Biochemist: The target is a phage protein. Where does the nanobody sit on it?

Structural biologist: On a mostly helical surface. One side runs from target M40 through the acidic D44 and E47 into a loop at D48 to S51. The other runs from D87 through R93 and E94 to a loop at Q103 to T105.

Biochemist: The target sequence is MAKLKRNIIQLVEDPKANEIKLQTYLTPHFISFEIVYEAMDLIDDIEDENSTMKPREIADRLMDMVVKIYDNQFAVKDLKERMHAPDGMNALREQVVFITQGQQTEETRNFIQNMK

The starting nanobody is QVQLQESGGGLVQAGGSLRLSCAASGRTSSIVSMGWFRQAPGKEREFVAAISLILGRTKYVDSVKGRFTISRDNSKNTVYLEMNSLKPEDTAVYYCGALLEFGRITSGPENYNYWGQGTQVTVSS

Structure prediction before any mutation:
Amino acid sequence: MAKLKRNIIQLVEDPKANEIKLQTYLTPHFISFEIVYEAMDLIDDIEDENSTMKPREIADRLMDMVVKIYDNQFAVKDLKERMHAPDGMNALREQVVFITQGQQTEETRNFIQNMK
Amino acid sequence: QVQLQESGGGLVQAGGSLRLSCAASGRTSSIVSMGWFRQAPGKEREFVAAISLILGRTKYVDSVKGRFTISRDNSKNTVYLEMNSLKPEDTAVYYCGALLEFGRITSGPENYNYWGQGTQVTVSS
Repeated sequence: MAKLKRNIIQLVEDPKANEIKLQTYLTPHFISFEIVYEAMDLIDDIEDENSTMKPREIADRLMDMVVKIYDNQFAVKDLKERMHAPDGMNALREQVVFITQGQQTEETRNFIQNMK
Repeated sequence: QVQLQESGGGLVQAGGSLRLSCAASGRTSSIVSMGWFRQAPGKEREFVAAISLILGRTKYVDSVKGRFTISRDNSKNTVYLEMNSLKPEDTAVYYCGALLEFGRITSGPENYNYWGQGTQVTVSS
């Protein structure tokens, strides 16, 4: 059986705890090309020369997209409250780069490889 | 962290051509766009061209439109600037910059997060 490329995102399990523990989520085994089109359309809107999107709107739209990529395993509220700051925007970027270009970080590749 | 390395500069006669390369290394999955800027002695760094690594949308300063072409090879984490019909006015140190923030492709150097060390382009008459 062919193994399809997957990505991960890590959220703080309990943001109020003194000890930080991370919960790892993986993208679904299969991601339809419709999700890729939605991500490309979002980036096209963001990069449009005439765009009036402010940084908060961009972040909100990216979070909505990440929730879709992960098939609603978490909600936008979880990203806002449990995403590991100060890396939050970088984490969102990496998810969009993954879905549009198939690129993973070395850390992600190692994590997935060690799951075998 | 991202590291950028420019190459391909040199001395060329007016009307000639050069191809610059900028290879990115390190945490390259974070890069959204890359751009070329240039700085002549005693002047501020000015925008030349930029490209989105995601959709390939490009932006050029008017003075180079039709003469310069920016392109990308995502598999090598490299962008190129093909410069044709070079003029003495194009003489400058050319810098590659990497942008990590989503948004409109920007011509402002203050928005770029990482820079290369530059490559000299000299166009003689």

I number each chain sequentially, without an antibody scheme. Substitutions are always in the binder. How firm are the answers?

Structural biologist: All structures and binding outcomes here are computed, and none has been measured.

Biochemist: The starting design is our running best. Its S52, in CDR2, hydrogen-bonds to target E47. Is S52→E affinity-enhancing, affinity-reducing or neutral?

Structural biologist: Affinity-reducing, by prediction. The complex cannot be modelled reliably, but a longer, negative side chain beside E47 probably brings repulsion.

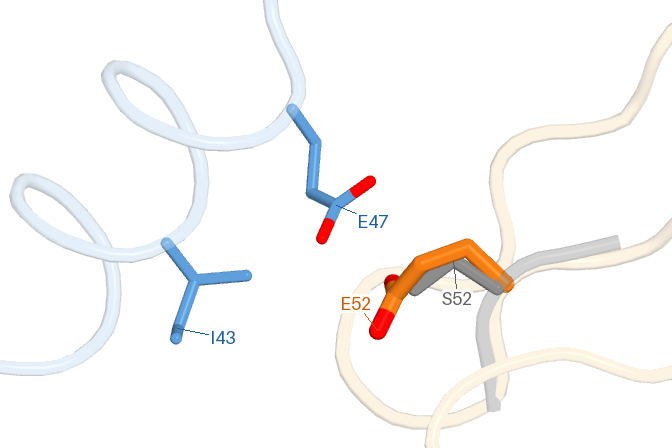
S52→E near target I43 and E47, with the old side chain gray, the new one orange and target residues blue. Only one of the repeated predictions is pictured each time, with dashes for its possible hydrogen bonds; the text counts only contacts that most of the models share.

Biochemist: Binder R57 in CDR2 forms a salt bridge and a backbone contact with target D44 and rests against E47. L100 in CDR3 hydrogen-bonds through its backbone to target R93. Does R57→Y + L100→Y send binding up, down or flat?

Structural biologist: Sharply down in the prediction, with no trustworthy pose. Tyrosine cannot replace the salt bridge, though either substitution could be responsible.

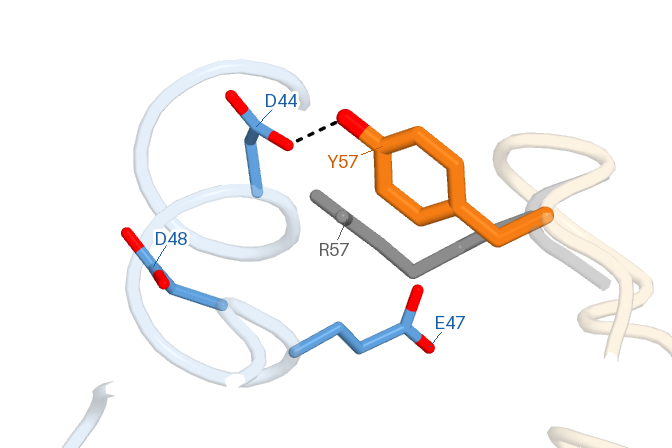
R57→Y with target D44, E47 and D48.

Biochemist: Binder S29 in CDR1 only grazes target E94, V97, Q103 and T105. R104 in CDR3 makes a backbone-to-backbone hydrogen bond with target I46 and lies against D48, E49 and S51. What is the expected effect of S29→R + R104→D?

Structural biologist: It is expected to diminish binding greatly. The placement is uncertain. Aspartate facing an acidic loop is a plausible cause, but the bulky arginine at 29 may contribute.

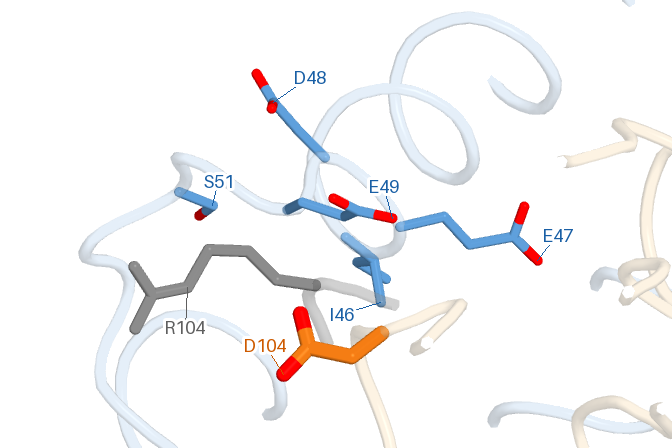
R104→D with target I46, E47, D48, E49 and S51.

Biochemist: R57→Y + I105→D changes the partner of target D44 again, plus a CDR3 residue that just brushes E47. True or false: it strengthens binding.

Structural biologist: False; predicted binding gets much weaker, without a dependable pose. Both variants with Y57 fare badly, which casts suspicion on losing the positive charge, although D105 also adds an acid near E47.

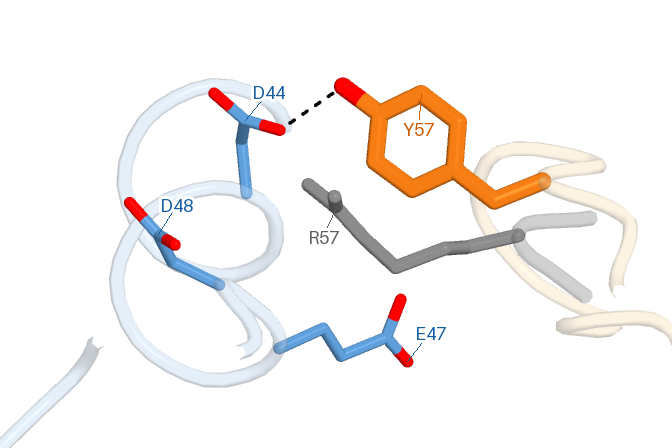
R57→Y beside target D44, E47 and D48.

Biochemist: Binder S33 in CDR1 has no lasting contact, while L55 in CDR2 packs against target M40, I43 and D44. How does S33→T + L55→F rank against the running best?

Structural biologist: Below it in predicted binding, and no pose is convincing. The ring may be too large for leucine's spot, or threonine may disturb CDR1.

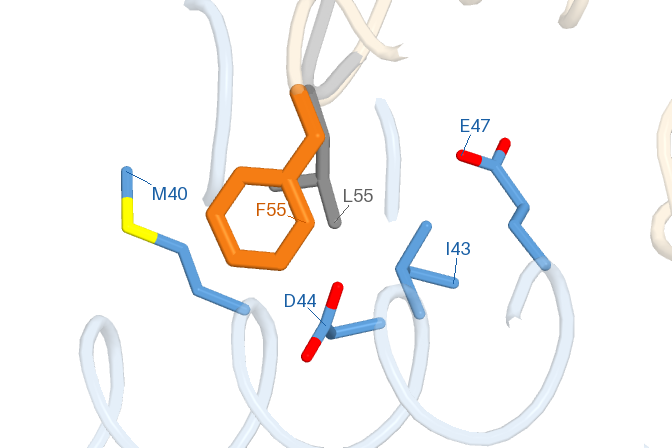
L55→F with target M40, I43, D44 and E47.

Biochemist: How would you categorise R104→P alone, changing the residue that bonds to the target I46 backbone and lies along D48, E49 and S51?

Structural biologist: Affinity-enhancing, as computed, so it becomes the running best. Proline loses the I46 bond and packs on target E47, D48 and E49. Its ring may hold CDR3 in a shape that fits this loop, outweighing the lost charge.

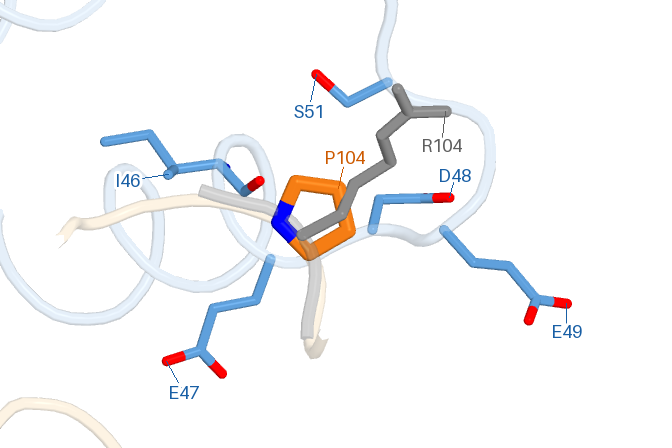
R104→P with target I46, E47, D48, E49 and S51.

Biochemist: Next is P104→R + N113→D. The proline sits against target E47 to E49, and N113 in CDR3 has no steady partner. Up, down or flat?

Structural biologist: Down, by prediction. Arginine regains its old contacts and adds a bond to the target E49 backbone, D113 stays clear, and binder S29 loses a hydrogen bond to target E94. This fits a preference for proline, though D113 could matter too.

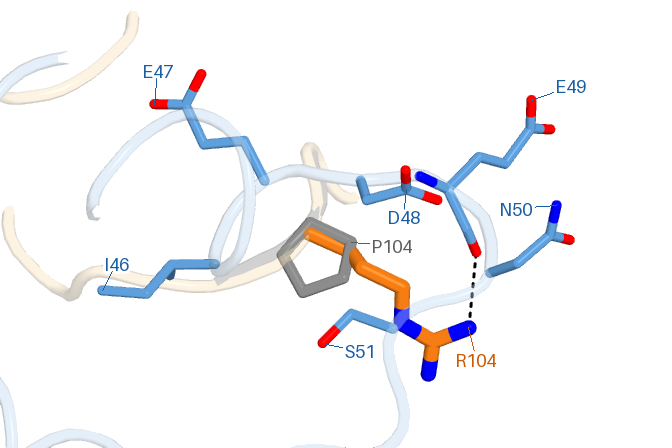
P104→R with target I46, E47, D48, E49, N50 and S51.

Biochemist: In the running best, S29 both packs on target E94 and hydrogen-bonds to it, and P104 covers E47 to E49. What do you expect from S29→N + P104→V?

Structural biologist: Diminished binding is expected. N29 keeps only the packing, and V104 reaches only E49. Binder N77 gains a bond to target Q103, while I54 loses its backbone bond to Q101. Poorer fit at either substituted position could explain it.

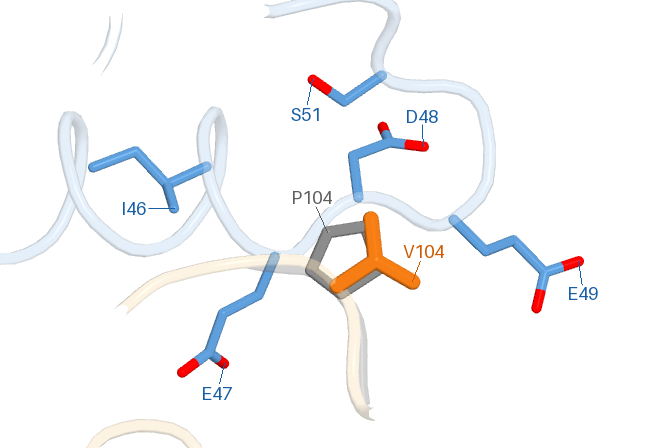
P104→V with target I46, E47, D48, E49 and S51.

Biochemist: Binder L53 in CDR2 hardly reaches target Q101, and L100 has its backbone bond to R93. True or false: L53→R + L100→N strengthens binding.

Structural biologist: True, predicted binding improves, and both enter the running best. R53 hydrogen-bonds to target Q103, while N100 keeps the R93 bond and adds one to N90. Binder S29 and S30 gain packing, though I54 and R57 lose backbone-mediated bonds. The new polar partners may help, but I cannot divide the credit.

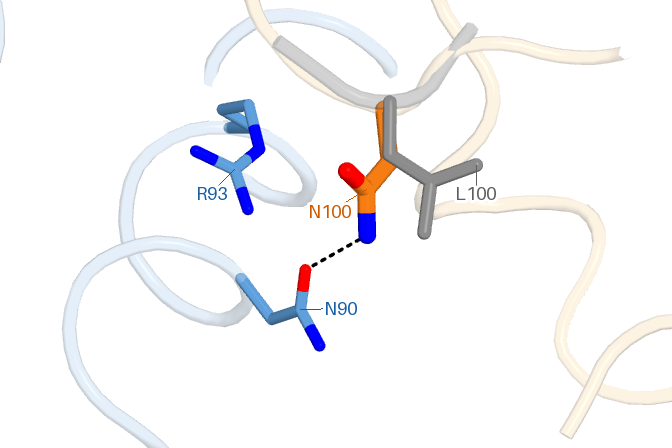
L100→N with target N90 and R93.

Biochemist: Binder R27 in CDR1 packs on target E94 and forms a salt bridge with it. G103 in CDR3 skims target I46 and E47. Where does R27→S + G103→F rank?

Structural biologist: Far below the running best, as modelled. S27 makes no stable contact, and F103 still only skims. Binder T28 and S29 lose their hydrogen bonds, despite gains on the opposite side, including a salt bridge from K59 to target E49. CDR1 seems to lose its anchor, and replacing glycine may also strain CDR3.

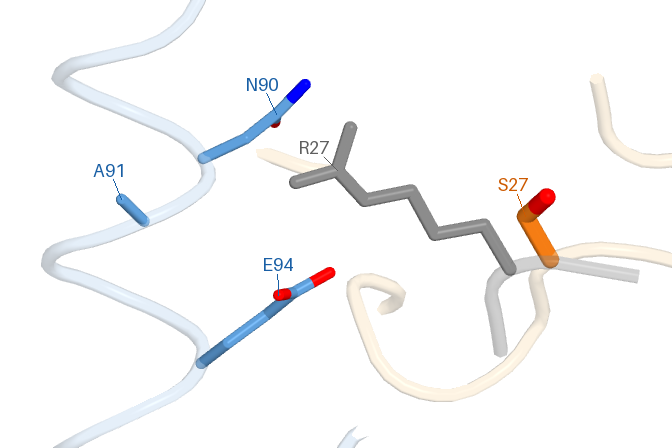
R27→S with target N90, A91 and E94.

Biochemist: And the category for G103→R alone, at that same light contact with target I46 and E47?

Structural biologist: Predicted to be affinity-reducing. Arginine adds no real contact. Salt bridges appear elsewhere, but binder N100 lets go of target N90, and P104 of E47. The loop probably needs glycine's small size or backbone freedom.

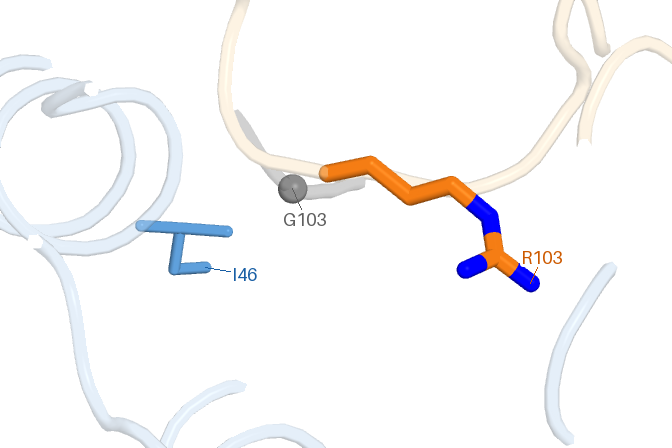
G103→R beside target I46.

Biochemist: Binder T28 in CDR1 hydrogen-bonds to target Q103, and S52 to E47. Is T28→V + S52→A up, down or flat?

Structural biologist: Flat in the prediction, so neither is kept. Both hydrogen bonds go, leaving faint contacts. Binder R57 gains a salt bridge to target E47 and I54 packs on V97, which may compensate.

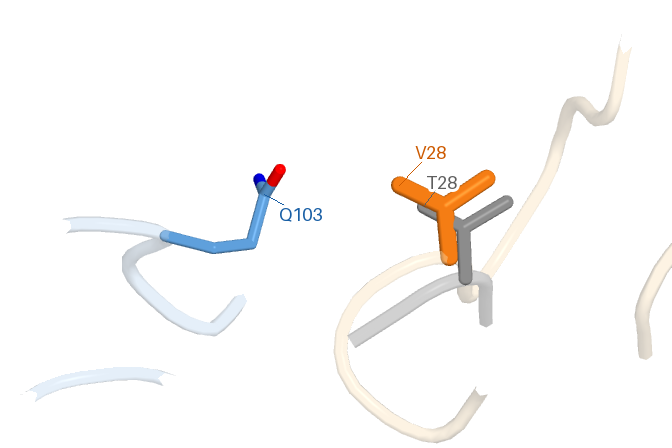
T28→V beside target Q103.

Biochemist: Binder S30 in CDR1 rests on target E94. F102 in CDR3 nestles among target I43, I46, L62, R93 and V96. What is expected of S30→G + F102→Y?

Structural biologist: It is expected to diminish binding. G30 makes a backbone bond to R93, but Y102 loses V96, and contacts with target Q103 and N90 fall away. A hydroxyl may suit that largely hydrophobic pocket poorly, or glycine may loosen CDR1.

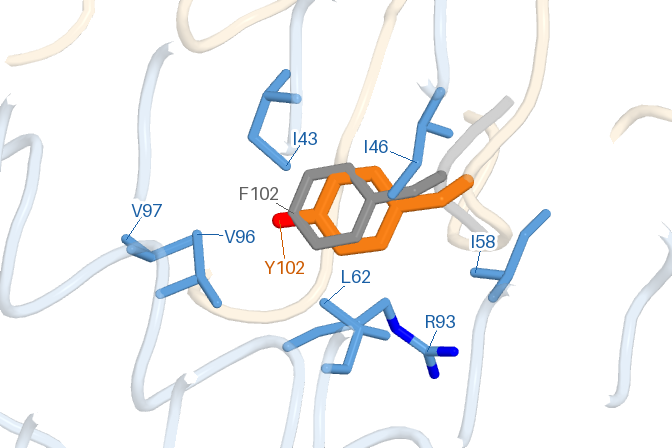
F102→Y with target I43, I46, I58, L62, R93, V96 and V97.

Biochemist: Binder S29 bonds to target E94 and packs on E94 and Q103, while S52 bonds to E47. True or false: S29→L + S52→T strengthens binding.

Structural biologist: True, computed binding improves, and this is the new running best. L29 gives up the hydrogen bond but spreads across target E94, Q103, Q104 and T105. T52 keeps its E47 bond and adds packing. Binder R57 and N74 gain bonds, while T28 and N100 lose theirs to target Q103 and N90. Better filling of space is the likely benefit, from either or both.

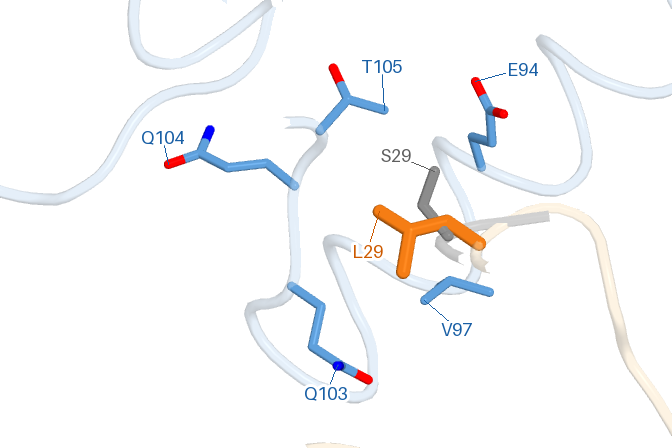
S29→L with target E94, V97, Q103, Q104 and T105.

Biochemist: Binder N100 now has just its backbone bond to target R93. How does N100→L rank?

Structural biologist: Level with the running best in predicted binding, so N100 stays. Leucine makes the same bond, and binder S30 and V32 gain contacts nearby. A backbone contact plausibly accepts either side chain. That hints that R53 drove the earlier gain, though the background has since changed.

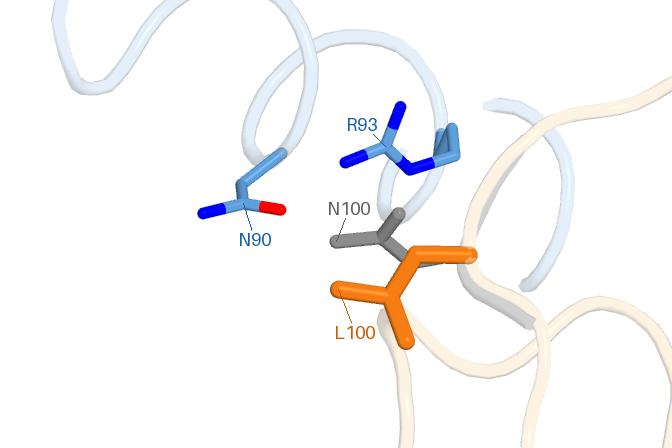
N100→L with target N90 and R93.

Biochemist: T106 in CDR3 has no persistent target contact. Which category fits T106→S?

Structural biologist: Affinity-neutral, by prediction, and T106 stays. Serine makes no lasting contact either, so the missing methyl probably matters little.

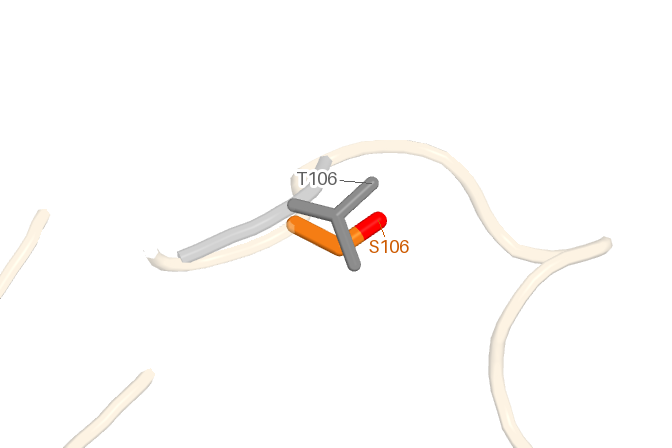
T106→S, with no target residue near enough to be drawn.

Biochemist: Binder R57 now forms salt bridges with target D44 and E47, bonds to both their backbones and packs on E47. Is R57→K up, down or flat?

Structural biologist: Flat, as modelled, and R57 stays. Lysine keeps the D44 interactions and the packing, but loses the polar links to E47. Set beside the tyrosine variants, this suggests that positive charge near D44 is what counts.

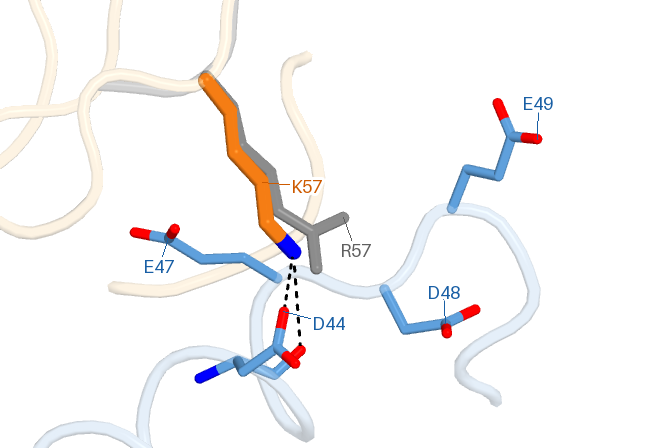
R57→K with target D44, E47, D48 and E49.

Biochemist: Which design is best overall?

Structural biologist: The one carrying S29→L + S52→T + L53→R + L100→N + R104→P. It is predicted to bind far better than the start, with a confidently modelled interface. Its sequence is QVQLQESGGGLVQAGGSLRLSCAASGRTLSIVSMGWFRQAPGKEREFVAAITRILGRTKYVDSVKGRFTISRDNSKNTVYLEMNSLKPEDTAVYYCGALNEFGPITSGPENYNYWGQGTQVTVSS

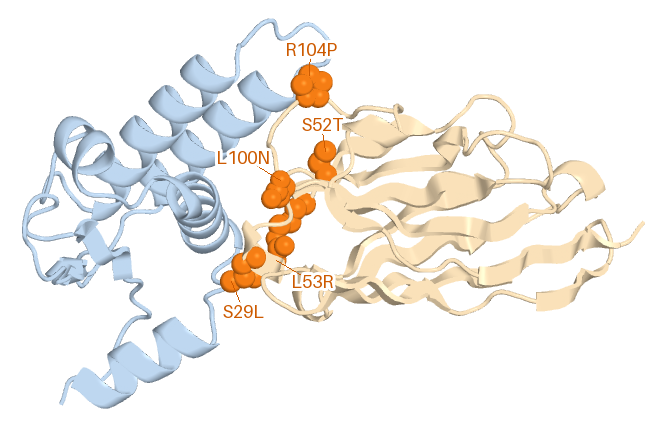
The final complex, with the target pale blue, the binder pale orange and side chains that differ from the start as orange spheres.

Biochemist: So what does this target want from a binder?

Structural biologist: The predictions favor positive anchors on both sides: R27 against target D87 and E94, and arginine or lysine at 57 against D44. Between them sits hydrophobic packing, with F102 in the pocket of target I43, L62, R93 and V96, I54 on target I43 and T100, and L55 on target M40 and I43.

Around that core, they favor proline at 104 against the acidic loop, glycine before it and a small uncharged residue such as threonine at 52. The target's Q101 to T105 stretch is met by L29's packing and by hydrogen bonds from R53 and framework N74. Binder position 100 accepts leucine or asparagine, and 106 threonine or serine.

They argue against acids facing target E47 to E49, bulk at binder 103, removing either anchor and enlarging the side chains at binder 55 or 102. Apart from E52 and R103, those warnings rest on paired substitutions and are less certain.